Reading the Interface Between a Minibinder and Carboxymuconolactone Decarboxylase

A tryptophan, the bulkiest of the amino acids, sits beside an aspartate in one helix of our target, carboxymuconolactone decarboxylase. The site around it includes other helices and a short, acidic loop. Every statement about binding here rests on computed structures and computed outcomes, with no experimental measurement behind it.

The target sequence is: MARVPLLEADDLPEEYRYLFTENDVGDAHIFQAMANAPELLQWYMRYSTRLWDVLPAREREVVILAAARALEHEYEWHQHVRLGREAGVTDAEITAISEGDLAALSDRDAALVTYARSVALGDPRDGDHDRLGEYYDVETVVGVAMLVAHYVATARVLDAFDVATEEAFVGWRP

The starting minibinder, 73 residues long, is: GKERLRRKIIEFLRENFGPREFEEFARLALKYIDSPSLKLRGFDLFNVDGLRFFFFVFVGVKLTPEQAEEILA

Computed backbone of the complex, before any changes:
């Protein structure tokens, strides 16, 4: 059971209800928990949504899955298996990320996975940075780092409130 | 449709902000109106609450419901 209430649209002050109306955002436990601080939720959503445009949707989801797996964070992995599939990440690629099987990934995806993992674990490496820079310009590399750090911070908030997945955990090899 | 919505958005921004603010907000609105992140979050720009979400989250302008209705009219 989460340590804060999981709010719905009708629970929000009237000026913030639009955050959960006419969208899928209000169905996610993470946003329902953060809605206890609705002004902060607005700013969080703005930053989070802008970060999603750092990479094309498929590559973005590869990065998030790698970070979630490195952190062994069930909520983030669970959500992003679904979102990854919607963005075109294949089940073979999800399995490869889950198992650390870099040889089963393209060279570009392996560079993303390796970089995302080391940043998520707080152990960034010159080699991982240089390899990612072979595929992406500096602005994109900075954005990827910020995206990974955002999911690290989000994982800590989720754990602070013991926020569970909306349904049974999909597993590490779904 | 969406081309008309773009024009209404720019018109609103021009009428309600000074030149520097208009330039920045218009740039963000035009950059993000077709964003893949917008589509993946499942909301509708042709709806008052969807347009208000877009304006705050992507543009940085908090619309009243009445302002959103006017843009959509």

Each step mutates the parent sequence, meaning the best design so far.

With binder Phe56 to Leu, in helix 4, the predicted hold on the target is essentially unchanged. Neither version settles into a reliable modelled position, so there are no contacts to compare and we learn little about this side chain. The parent sequence keeps Phe56.

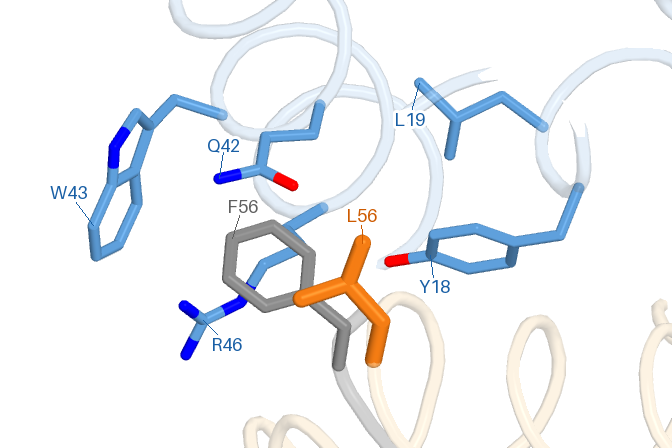
Binder Phe56 to Leu is shown with target Tyr18, Leu19, Gln42, Trp43 and Arg46, with the old side chain gray, the new one orange and target residues blue. These views use one predicted model apiece and draw its polar contacts as dashes; the discussion ignores those that don't recur across predictions.

Following Phe43 to Val, in a binder loop, the design is expected to bind more tightly. The complex now has a credible arrangement, in which Val43 only grazes target Glu22 and Asn23. So light a contact hardly explains the gain, although the larger ring may have been difficult to accommodate beside this polar loop. Val43 is carried forward.

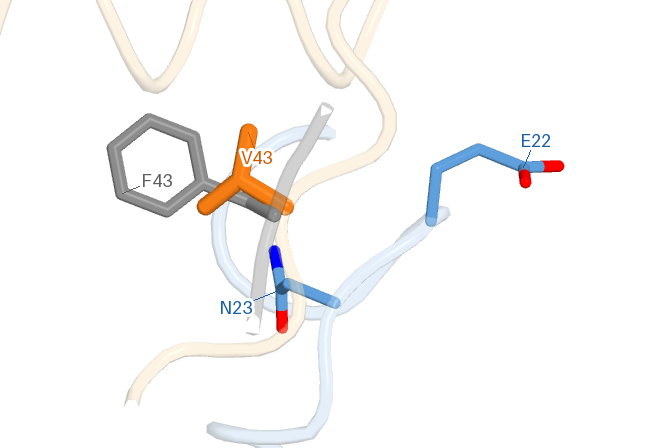
Binder Phe43 to Val is shown beside target Glu22 and Asn23.

In this binder, Ser37 to Glu in helix 3 boosts predicted binding. The serine forms a hydrogen bond with target Asp53, whereas the glutamate lies against target Trp52 and Arg60 and makes a salt bridge with the arginine. Its longer reach and negative charge plausibly suit that pair.

Other contacts shift too, and may contribute. Binder Tyr32 gives up its hydrogen bond and packing with target Asp53, while binder Arg27 gains a salt bridge there. Binder Leu40 meets target Leu83, and binder Arg41 hydrogen-bonds to target Thr49. Glu37 joins the parent sequence.

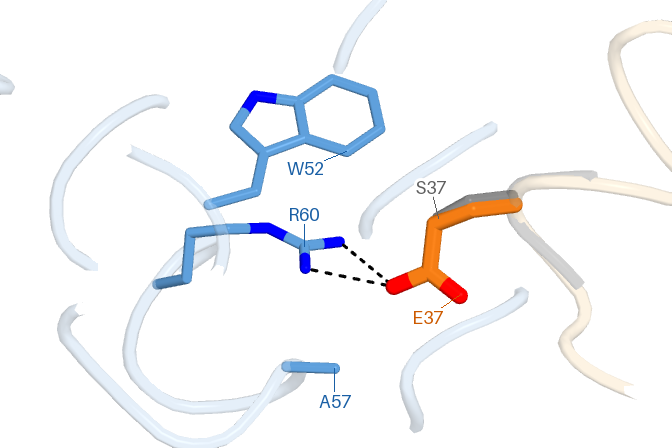
Binder Ser37 to Glu is shown with target Trp52, Ala57 and Arg60, with the old binder superimposed on the new pose.

The loop mutation Asp44 to Asn is classed, by prediction, as strongly affinity-enhancing. Both binder residues share a backbone-to-backbone hydrogen bond with target Glu22, but aspartate also brings its negative charge close to that glutamate. Asparagine, similar in size but neutral and able to donate hydrogen bonds, adds a second bond to Glu22 and rests against it. Trading repulsion for attraction probably explains the gain, which comes despite losing the bond from binder Arg41 to target Thr49. Asn44 is kept.

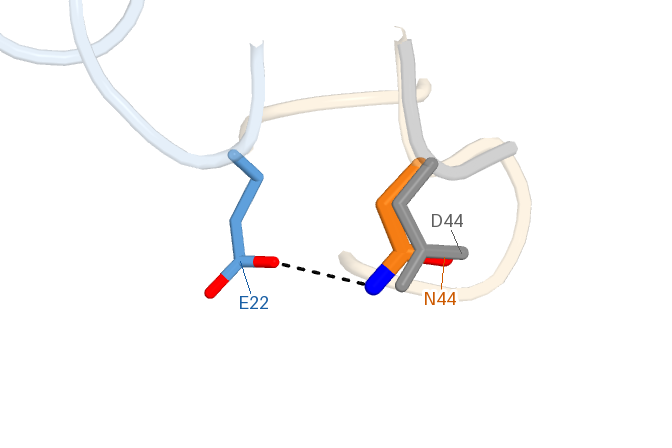
Binder Asp44 to Asn is shown next to target Glu22.

With the parent sequence as the baseline, Leu28 to Asp in helix 2 leaves computed affinity about level. The leucine skims target Arg46 and Asp53, and the aspartate skims target Arg50. Binder Arg27 loses its salt bridge to target Asp53, but two like-charge encounters also disappear, and binder Tyr32, Arg41 and Phe58 gain hydrogen bonds to target Asp53, Thr49 and Arg46, respectively. These changes may roughly cancel. Leu28 stays.

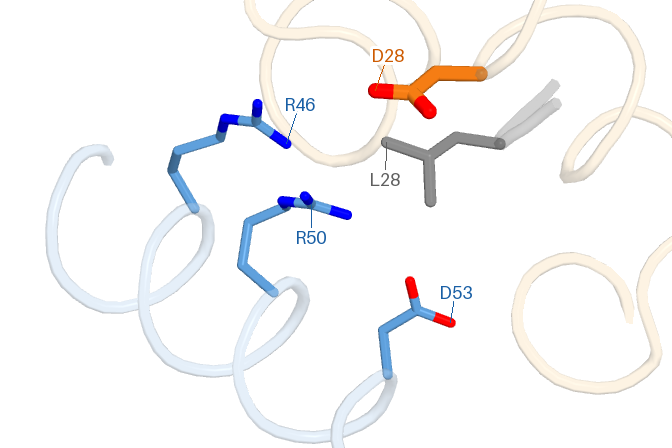
Binder Leu28 to Asp is shown with target Arg46, Arg50 and Asp53.

With Phe53 to Leu in helix 4, the binder's modelled grip loosens. The phenylalanine nestles among target Leu19, Asn23, Val25 and Met45. Leucine keeps the first two and picks up target Tyr18, but loses Val25 and Met45, which suggests that it is too small to span this largely hydrophobic patch. New packing between binder Arg41 and target Phe31 does not make up the difference, and Phe53 is retained.

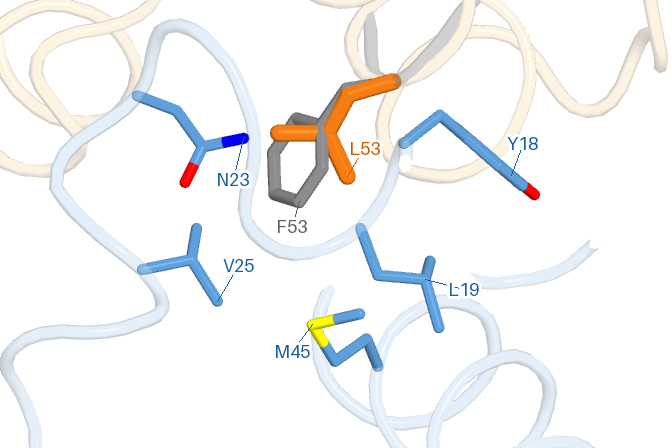
Binder Phe53 to Leu is shown among target Tyr18, Leu19, Asn23, Val25 and Met45.

Following Gly42 to Asn, in a loop, the binder is predicted to bind about as tightly as the parent sequence. Glycine makes only glancing contact with target Glu22, Asn23 and Asp24, while asparagine leans on Asp24 and hydrogen-bonds to it. An added bond need not pay, perhaps because polar groups must give up water to form it. The mutation is set aside.

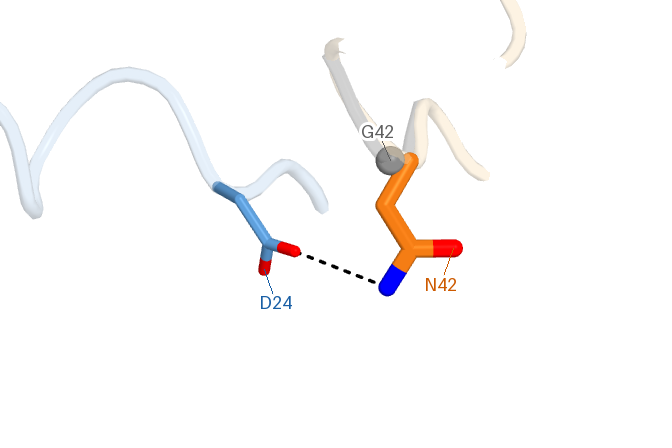
Binder Gly42 to Asn is shown beside target Asp24.

In this binder, Val57 to Ala in helix 4 greatly reduces predicted binding. The backbone hydrogen bond to target Arg46 survives, but packing against target Met45 and Thr49 is gone. Valine's two extra methyl groups therefore seem to fill an important space against the target helix. The parent sequence keeps Val57.

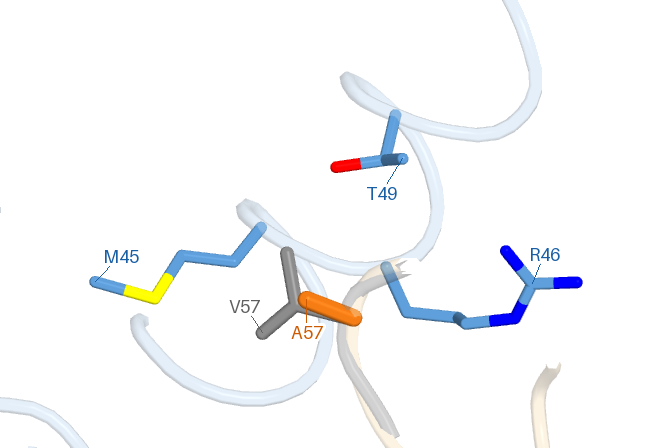
Binder Val57 to Ala is shown with target Met45, Arg46 and Thr49.

The double mutation Gly50 to Ala and Phe53 to Pro, both in binder helix 4, is predicted to be strongly affinity-reducing. In the parent sequence, Gly50 brushes target Thr21 and Glu22 while Phe53 covers its hydrophobic patch, but the variant cannot be placed reliably on the target. Proline removes the ring and tends to disrupt helices, and alanine might crowd the target loop. This step cannot separate those effects, and neither mutation is kept.

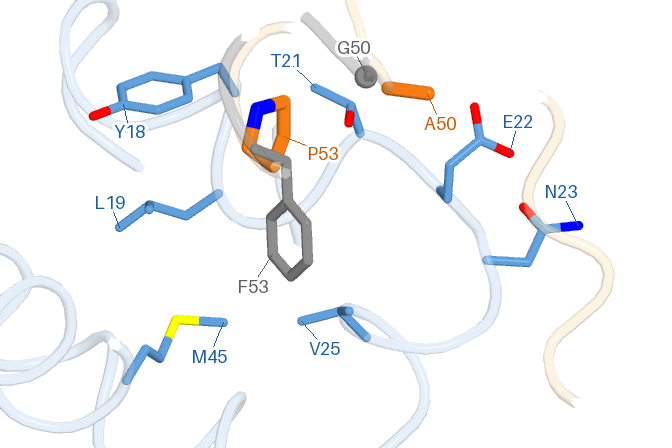
Binder Gly50 to Ala and Phe53 to Pro are shown with target Tyr18, Leu19, Thr21, Glu22, Asn23, Val25 and Met45.

Relative to the parent sequence, Phe58 to Tyr in helix 4 lowers computed affinity. Both rings rest on target Thr49, and the tyrosine variant even adds a backbone hydrogen bond to target Arg46. The contacts do not account for the loss. Phe58 remains.

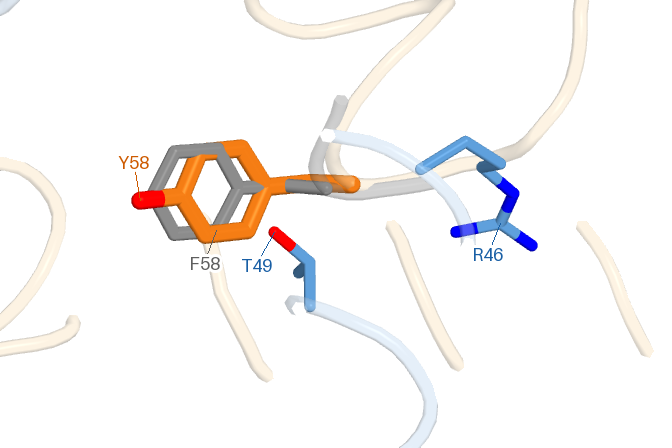
Binder Phe58 to Tyr is shown beside target Arg46 and Thr49.

With Val57 to Lys and Val59 to Tyr together in helix 4, the binder's predicted hold loosens sharply. No dependable bound arrangement remains. Lysine puts a long, charged chain where valine fits against target Met45 and Thr49, and tyrosine adds bulk where valine only just reaches target Arg46. The alanine result makes position 57 a reasonable suspect, but either mutation could be responsible. Both valines stay.

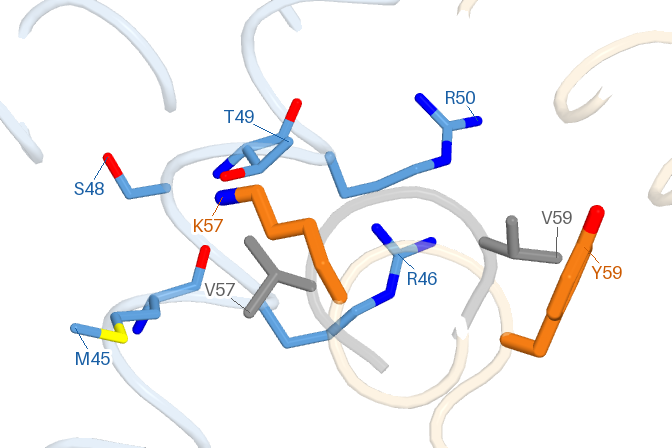
Binder Val57 to Lys and Val59 to Tyr are overlaid on the parent's pose, with target Met45, Arg46, Ser48, Thr49 and Arg50.

Following Leu28 to Phe in helix 2, the binder is expected to bind about as tightly as before. The ring lies against target Arg50 and Asp53, a fuller contact than leucine makes, and binder Glu24 no longer sits near the like charge of Asp53. Since leucine, aspartate and phenylalanine all fare similarly, this position appears tolerant. The parent sequence is unchanged.

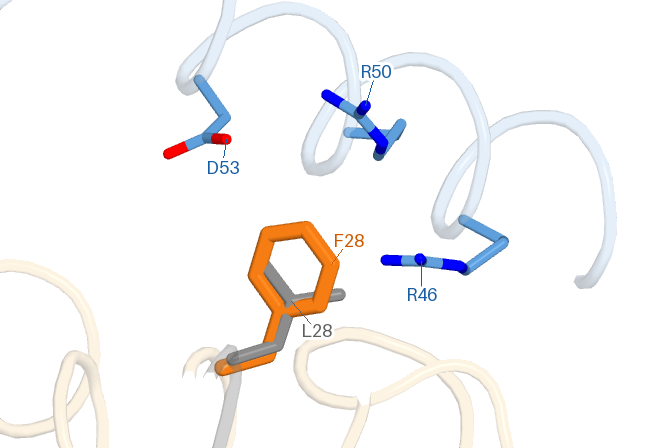
Binder Leu28 to Phe is shown with target Arg46, Arg50 and Asp53.

In this binder, Tyr32 to Val in helix 2 reduces modelled binding. Tyrosine lightly touches target Thr49, Trp52 and Asp53, whereas valine makes no consistent contact. The salt bridge from binder Arg27 to target Asp53 also goes, though two like-charge encounters go with it and binder Phe58 gains a backbone bond to target Arg46. Leu28 to Asp loses the same bridge without penalty, possibly because Tyr32 then bonds to Asp53, as a valine side chain cannot. Tyr32 is retained.

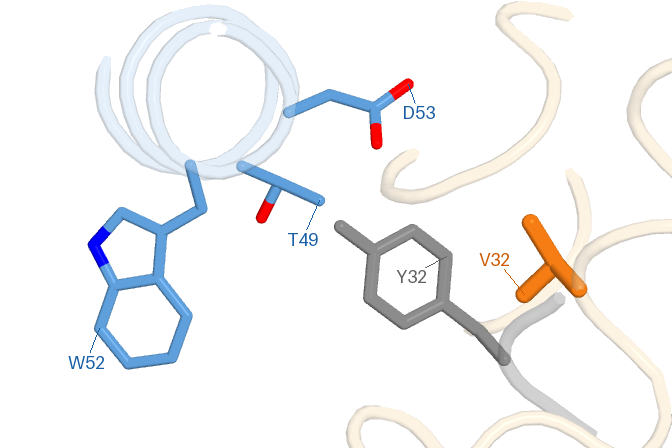
Binder Tyr32 to Val is shown with target Thr49, Trp52 and Asp53.

The helix 4 mutation Phe56 to Gln is classed, by prediction, as affinity-reducing. The binder's ring lies across target Gln42, Trp43 and Arg46, while glutamine instead contacts target Tyr18 and hydrogen-bonds to Gln42. Binder Asn44 also loses its packing with target Glu22, and binder Val57 its backbone bond to target Arg46. A polar contact seems a poor substitute for a broad nonpolar surface. Leucine's earlier neutrality here comes from a binder with no reliable interface to lose, so it cannot tell us whether a ring is required. Phe56 stays.

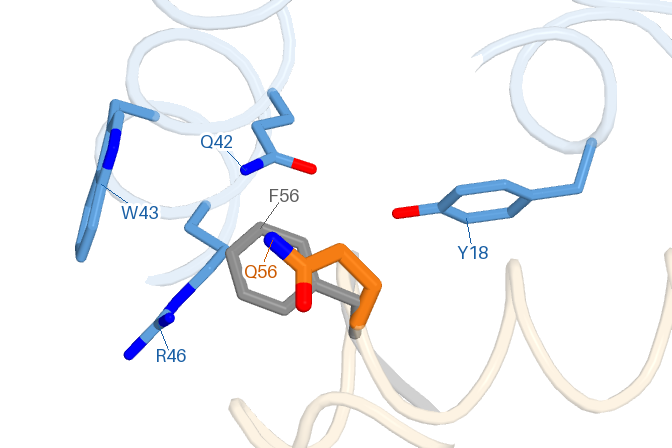
Binder Phe56 to Gln is shown among target Tyr18, Gln42, Trp43 and Arg46.

Against the parent sequence, Asn47 to Ala in a loop, together with Phe55 to Met in helix 4, raises predicted affinity. Binder residue 47 rests on target Glu22 in both versions, and residue 55 has no lasting target contact in either. The contacts leave the gain unexplained, and neither mutation can be credited alone. Both are carried forward.

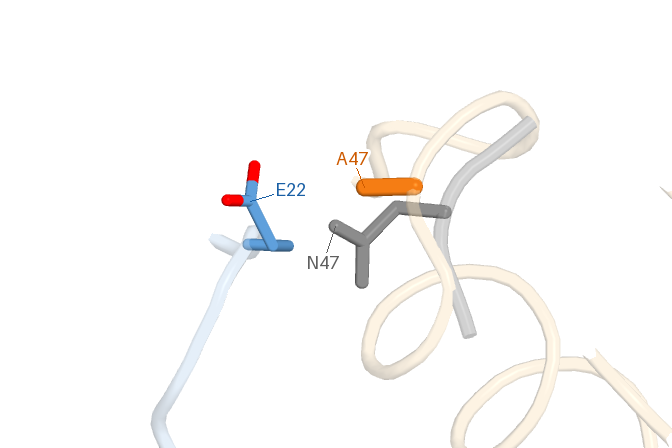
Binder Asn47 to Ala is shown next to target Glu22.

With Asp49 to Phe in helix 4, the binder's computed hold becomes far weaker. Aspartate sits against target Tyr18 and Thr21 and hydrogen-bonds to the threonine, whereas the variant has no trustworthy placement. A large ring cannot make that side-chain bond and may not fit the space. Asp49 is kept.

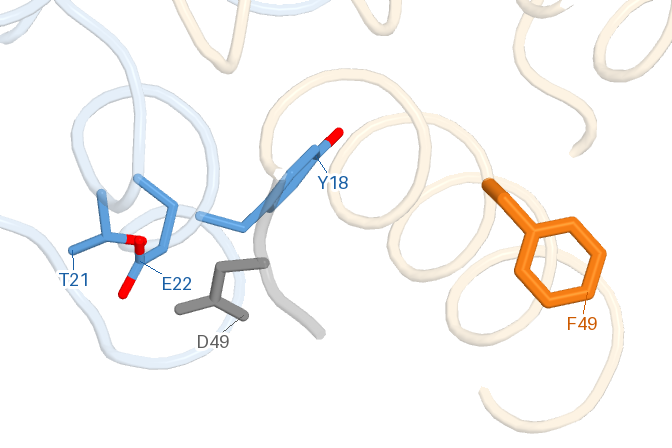
Binder Asp49 to Phe is overlaid on the parent's pose, with target Tyr18, Thr21 and Glu22.

The best design overall combines Ser37 to Glu, Phe43 to Val, Asp44 to Asn, Asn47 to Ala and Phe55 to Met, and is predicted to bind far better than the start.

Its sequence is: GKERLRRKIIEFLRENFGPREFEEFARLALKYIDSPELKLRGVNLFAVDGLRFFMFVFVGVKLTPEQAEEILA

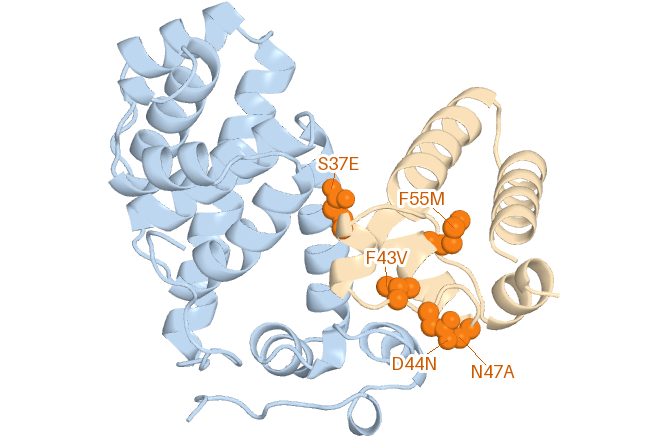
The whole final complex is shown with the target pale blue, the binder pale orange and the side chains that differ from the start as orange spheres.

For this target, the predictions favor a hydrophobic face on binder helix 4. That means a large ring at Phe53 for target Leu19, Val25 and Met45, a broad nonpolar side chain at Phe56 for target Gln42, Trp43 and Arg46, and a compact, branched Val57 for target Met45 and Thr49. Phenylalanine is preferred to tyrosine at binder position 58.

Around that face, they favor matched polar groups: binder Glu37 opposite target Arg60, neutral Asn44 beside target Glu22, and small, polar Asp49 at target Thr21. They also support keeping binder Tyr32, Val43 and the pairing of Ala47 with Met55, while positions 28 and 42 tolerate the substitutions tried. They argue against a negative charge at binder position 44, a bulky ring at 43 or 49, and smaller or polar replacements on the hydrophobic face.